# Side-chain replacements in a minibinder against PSPTO_1630

Target, the UPF0270 protein PSPTO_1630 of Pseudomonas syringae pv. tomato: MLIPYDQLEPDTLTRLIEDFVTREGTDNGDETPLQTRVLRVRHALTKGQAVIFFDLESQQCQLMLKHDVPKEFFD

Starting minibinder, 76 residues: SREERKRRLARRLILIFRAALRLLFAKSEEQAEALERLLDEVVARFRREGRPINNRNIPEVFRETIEAYRRWKAAQ

The two are predicted to dock like this:
Amino acid sequence: MLIPYDQLEPDTLTRLIEDFVTREGTDNGDETPLQTRVLRVRHALTKGQAVIFFDLESQQCQLMLKHDVPKEFFD
Amino acid sequence: SREERKRRLARRLILIFRAALRLLFAKSEEQAEALERLLDEVVARFRREGRPINNRNIPEVFRETIEAYRRWKAAQ
Repeated sequence: MLIPYDQLEPDTLTRLIEDFVTREGTDNGDETPLQTRVLRVRHALTKGQAVIFFDLESQQCQLMLKHDVPKEFFD
Repeated sequence: SREERKRRLARRLILIFRAALRLLFAKSEEQAEALERLLDEVVARFRREGRPINNRNIPEVFRETIEAYRRWKAAQ
């Protein structure tokens, strides 16, 4: 299920973004500060390039790239 | 049948709404119970108004439930 990011509490949204950034921590010159990476993800959400997905089976909510979400969850 | 598939989808989505709202908004059992009650009220209103519960209107069900929840919290 796609979760509207703009309806989440700010602290909840920040946690989901930080979890994504940490999980996607890369070896490619990862000198970029966490805050800068978080801001980039916030912009991706506002542009619709990233989405928040809730999975019932795992009972977890996670930030994902739009291209990784099954198309059946979009209009 | 098509009608059975629609009913199964709606029931599944309601279960998902309950779980997502509890995970994302509730900080206490009281808040979780309020979210469930408010979701049930929104679902009942959708049914009375003939509005389907499907993947297309998920954002509206979320918005209406969360708006009601925020009003409930402000009144506590």

Binder helix 1 lies across a largely hydrophobic surface formed by target M1, I3, L8, F54, L56 and C61. Helix 3 follows the target's N-terminal stretch toward the polar Q7 and E9, and the loop before it reaches target D75. Below, residues belong to the binder unless marked as the target's. All structures and outcomes here are computed, not measured. Each mutant is built on and compared with the working design, the best so far.

## 1. I66A

Predicted affinity with I66A is essentially unaltered. In helix 3, I66 rests against target Q7, which alanine only grazes. Other contacts shift both ways, and the larger side chain appears dispensable. The starting sequence remains the working design.

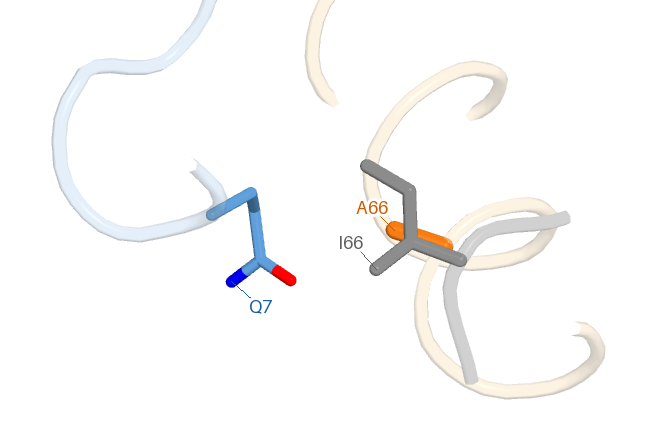
I66A beside target Q7, with the old side chain gray, the new one orange and target residues blue. Throughout, dashed lines are the polar contacts of just the one model drawn; the text counts only contacts that most of the models share.

## 2. A20Y

With A20Y, the complex is expected to be far less stable. A20 in helix 1 sits directly against target F54, and the tyrosine mutant cannot be placed reliably on the target. There is probably no room for a ring here, and A20 stays.

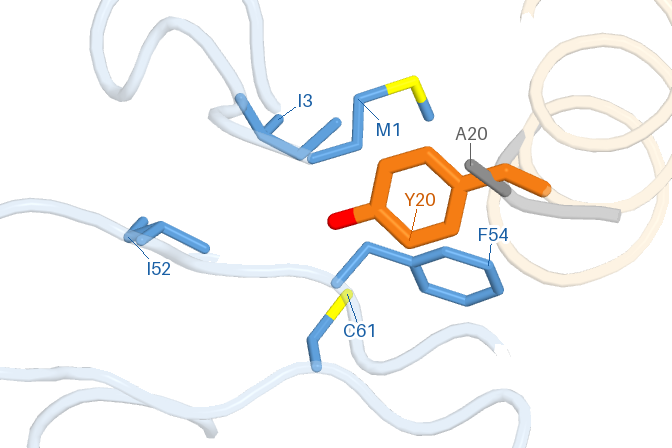
A20Y with target M1, I3, I52, F54 and C61.

## 3. I16A

Our model suggests that I16A greatly enhances recognition of the target. Alanine meets the same target residues as isoleucine, M1, F54 and L56, while loop residue N55 gains a hydrogen bond to the target E72 backbone and contact with target F73. The smaller side chain plausibly lets helix 1 seat more comfortably. This becomes the working design.

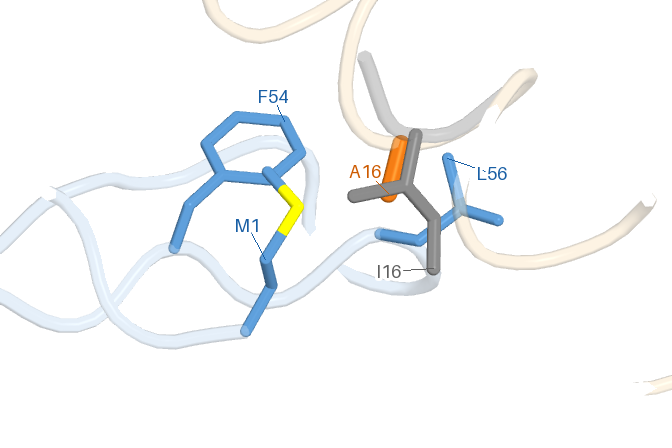
I16A among target M1, F54 and L56.

## 4. N55R+P59Q

Predicted affinity with N55R+P59Q is compromised. Arginine keeps the loop's hold on target E72 and F73 and reaches target D75. In helix 3, glutamine retains proline's contact with target P4 and adds a hydrogen bond to the target L2 backbone. Although I58 loses target M1, the contacts offer no clear explanation, and neither replacement can be blamed alone. Both are dropped.

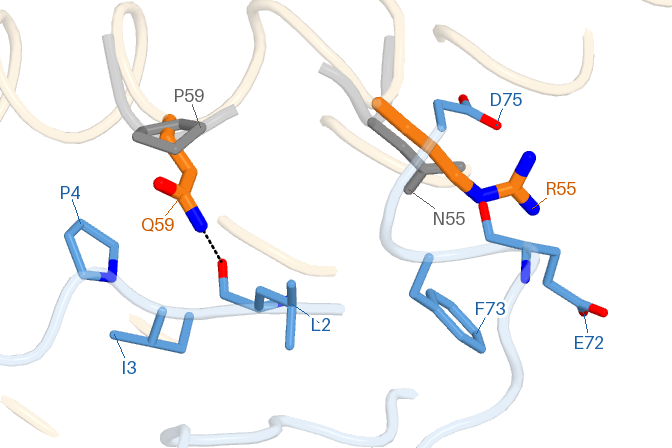
N55R+P59Q with target L2, I3, P4, E72, F73 and D75.

## 5. A19V+N54S

If the binder acquires A19V+N54S, the modelled complex is slightly more stable. Valine extends the reach of position 19 from target F54 to target L56 and Q59, whereas loop position 54 has no persistent partner before or after. This mutant cannot separate their contributions, and both enter the working design.

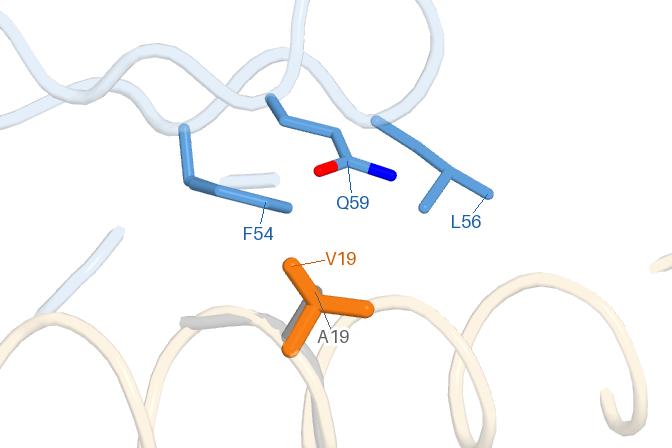
A19V beside target F54, L56 and Q59.

## 6. L15F

The model suggests that L15F severely hinders recognition. Either side chain touches target L56, but with phenylalanine, A16 and V19 lose target F54 and F17 loses target M1. The ring may lever helix 1 away from the hydrophobic surface. L15 is retained.

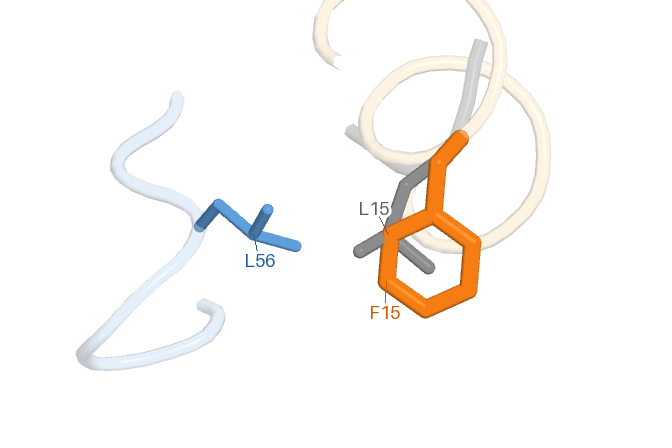
L15F beside target L56.

## 7. P59I

Computed affinity with P59I is badly compromised. Proline lightly brushes target P4, and isoleucine makes only glancing contact with target L2 and P4. Along helix 3, I58 and F62 lose target M1, and R70 loses its salt bridge to target E9. Proline's constrained backbone may help position this helix, and it stays.

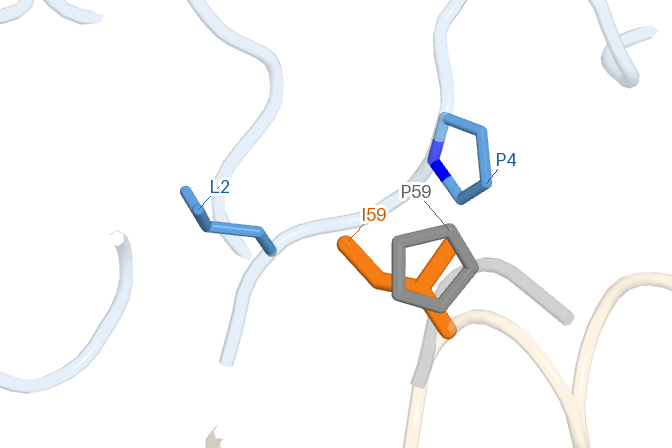
P59I near target L2 and P4.

## 8. V19A

With V19A, the complex is predicted to be slightly more stable. Alanine keeps target F54 but gives up target L56 and Q59, so the contacts do not explain the gain. This new working design differs from mutant 3 only by N54S, suggesting that serine supplies the small benefit in mutant 5.

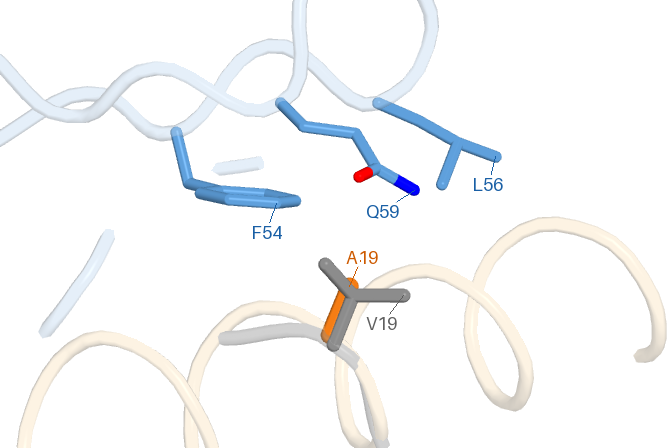
V19A with target F54, L56 and Q59.

## 9. F17I

In the model, F17I has little effect on recognition. Both side chains lie against target M1, so an aromatic ring seems unnecessary. Helix 3 gains polar contacts with target D6 and Q7, perhaps offsetting packing lost by L13 and L15. The working design keeps F17.

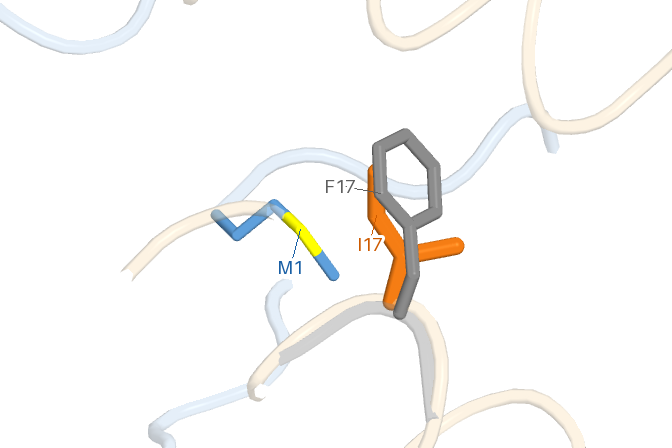
F17I beside target M1.

## 10. L24T+F25Y+I66S

Predicted affinity with L24T+F25Y+I66S is severely compromised. In the working design, L24 nestles among target I3, L8 and C61, F25 covers target L8 and E9, and I66 skims target Q7. The mutant has no dependable binding arrangement and is discarded. Added polarity at the end of helix 1 is a plausible cause, though no replacement is isolated.

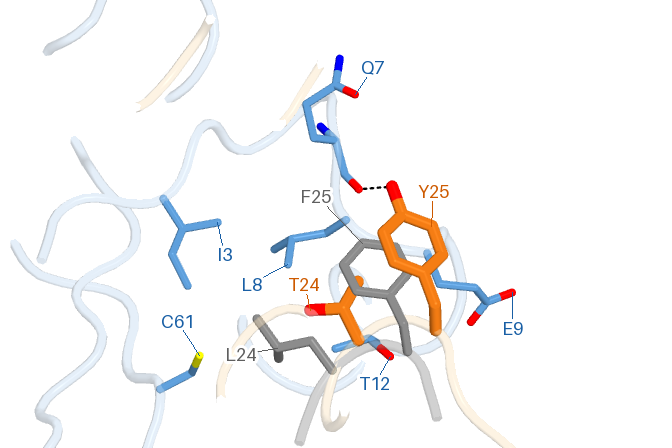
L24T+F25Y with target I3, Q7, L8, E9, T12 and C61.

## 11. Y69F

With Y69F, the complex is expected to be about as stable as before. Neither ring at this helix 3 position holds a lasting contact with the target, which probably explains why the hydroxyl matters little. Y69 stays.

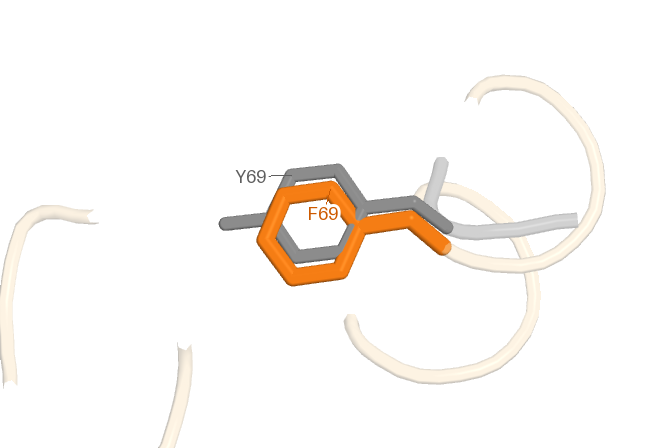
Y69F, with no target residue close enough to be drawn.

## 12. L13Y

Our model indicates that L13Y hinders recognition. Leucine in helix 1 presses against target M1, but tyrosine scarcely reaches it, and F62 loses that contact too. An aliphatic side chain seems to fit the methionine better, and L13 is kept.

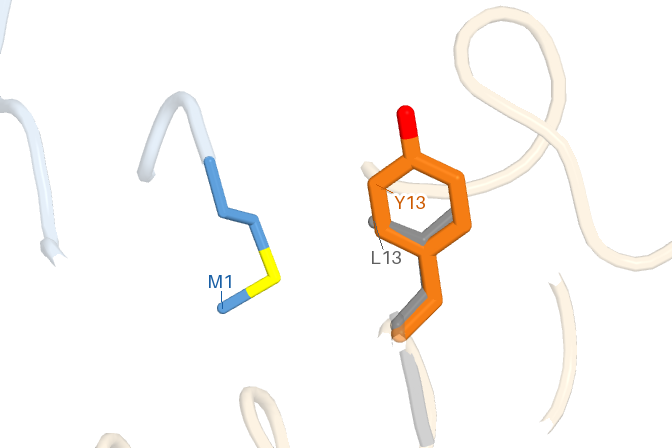
L13Y beside target M1.

## 13. F62L+I66N

Computed affinity with F62L+I66N is about unchanged. F62 spans target M1, I3 and P4, of which leucine retains only P4. Asparagine, like isoleucine, just brushes target Q7. New contacts elsewhere, including K27 against target E9, may compensate for the lost packing. Neither replacement is carried forward.

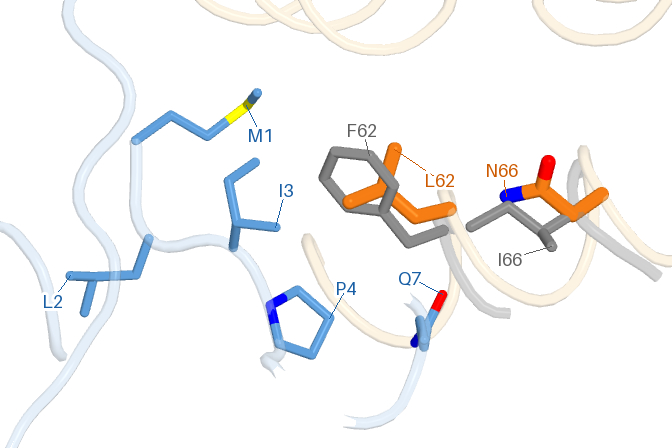
F62L+I66N with target M1, L2, I3, P4 and Q7.

## 14. F17L+A19V+E67Q

If the binder acquires F17L+A19V+E67Q, the modelled complex is slightly more stable. Leucine preserves the contact with target M1, valine again adds target L56 and Q59, and glutamine grazes target Q7 where glutamate has no regular partner. R63 also gains a salt bridge to target D6. Removing a negative charge may suit this acidic region, but no single replacement can take the credit. All three join the working design.

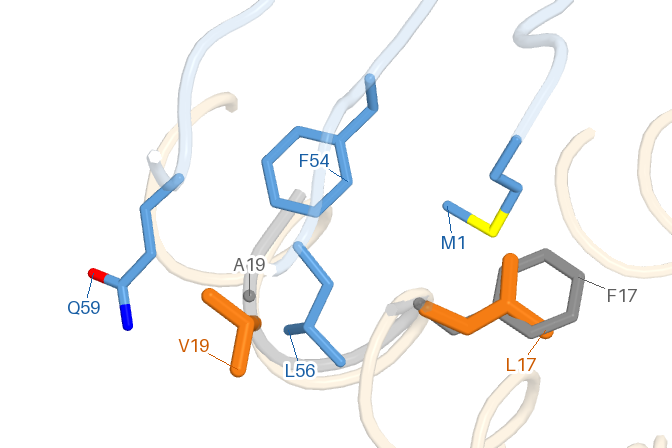
F17L+A19V with target M1, F54, L56 and Q59.

## 15. R63H

The model suggests that R63H leaves recognition much the same. Histidine stays against target Q7 and exchanges arginine's salt bridge to target D6 for a hydrogen bond to that glutamine. The polar interactions appear roughly interchangeable here, and R63 remains.

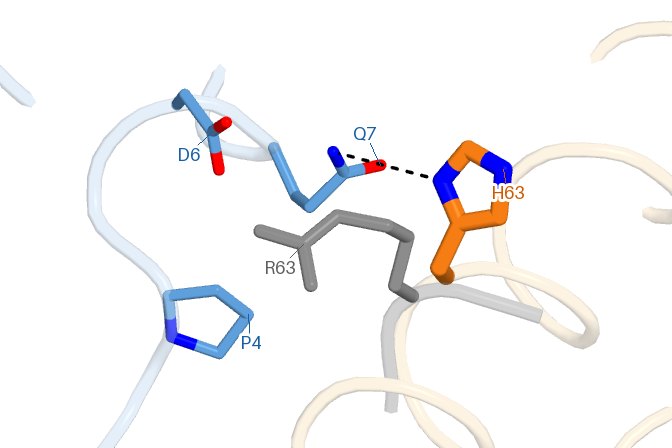
R63H near target P4, D6 and Q7.

## 16. L17I

Predicted affinity with L17I is compromised. Both isomers touch target M1, although F62 and R70 each lose an interaction with target Q7. Branching next to the backbone may fit less well than leucine's shape. Isoleucine matches phenylalanine in mutant 9, so this could be a specific preference for leucine or depend on the background. L17 stays.

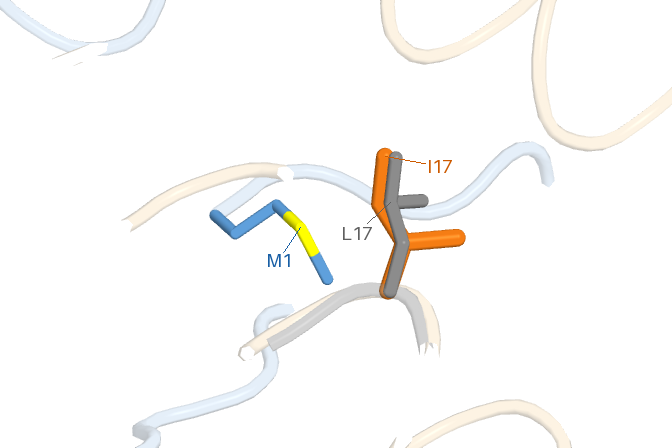
L17I beside target M1.

## 17. I58V

With I58V, the complex is computed to be slightly more stable. Valine maintains the contact with target M1, and neighboring P59 now settles against target L2. Trimming one carbon may let the start of helix 3 sit closer. This becomes the working design.

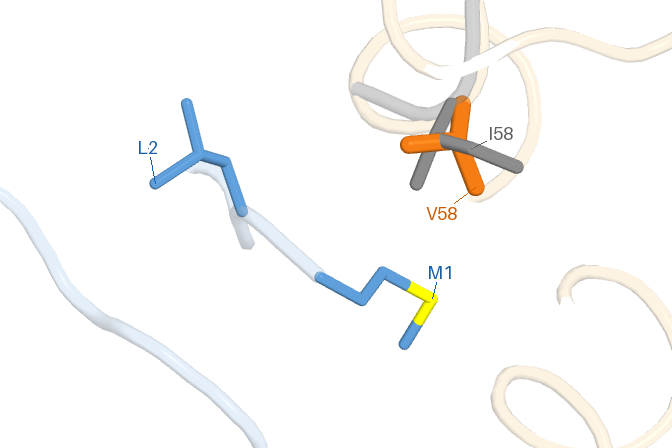
I58V with target M1 and L2.

## 18. N55Y

In our model, N55Y hinders recognition. Tyrosine lies against target E72 and F73 but forfeits asparagine's hydrogen bond to the target E72 backbone. R12 also loses its salt bridge to target E57, and L13 loses target M1. Ring packing apparently cannot make up for these losses, and N55 is retained.

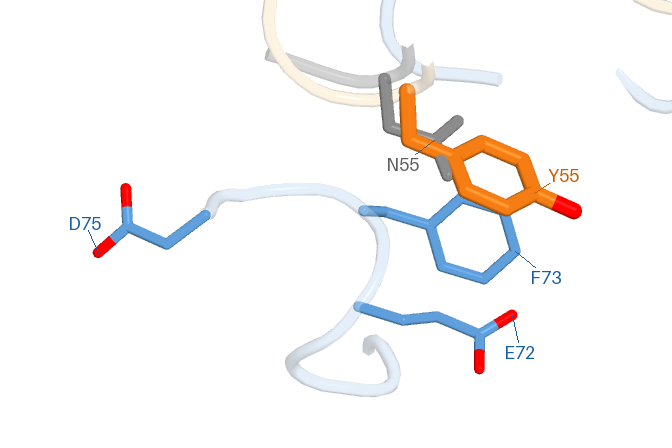
N55Y near target E72, F73 and D75.

## The final design and what the target wants

The best design is mutant 17, carrying I16A+F17L+A19V+N54S+I58V+E67Q. Its interface is confidently modelled, and it is predicted to bind far better than the start.

Final sequence: SREERKRRLARRLILALRVALRLLFAKSEEQAEALERLLDEVVARFRREGRPISNRNVPEVFRETIQAYRRWKAAQ

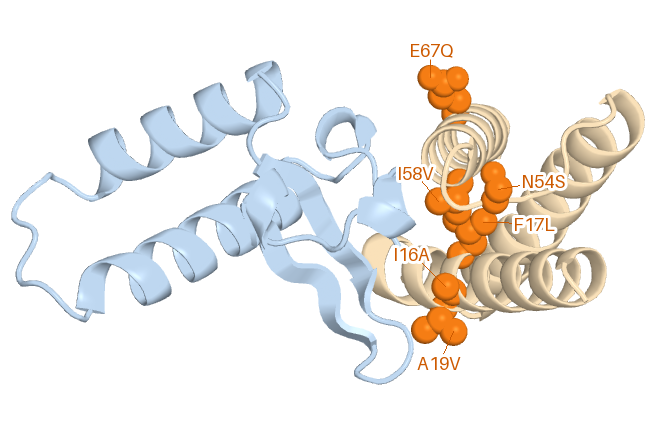
The final complex, with the target pale blue, the binder pale orange and side chains that differ from the start as orange spheres.

Above all, the predictions favor a close hydrophobic fit between helix 1 and target M1, F54 and L56. That means alanine at 16 and 20, surrounded by leucines at 13, 15 and 17, with alanine or valine at 19. L23, L24 and F25 continue this face, although none is varied alone.

In the loop and helix 3, they favor asparagine at 55 for its hydrogen bond to the target backbone, proline at 59 and, slightly, serine at 54 and valine at 58. R63 and R70 pair with target D6 and E9, though position 63 also accepts histidine. Positions 62, 66 and 69 show some latitude.

The predictions argue against larger aromatic side chains at 13, 15, 20 and 55, against replacing P59, and against making 24, 25 and 66 more polar together. On this surface, a good fit appears to matter more than extra bulk or extra contacts.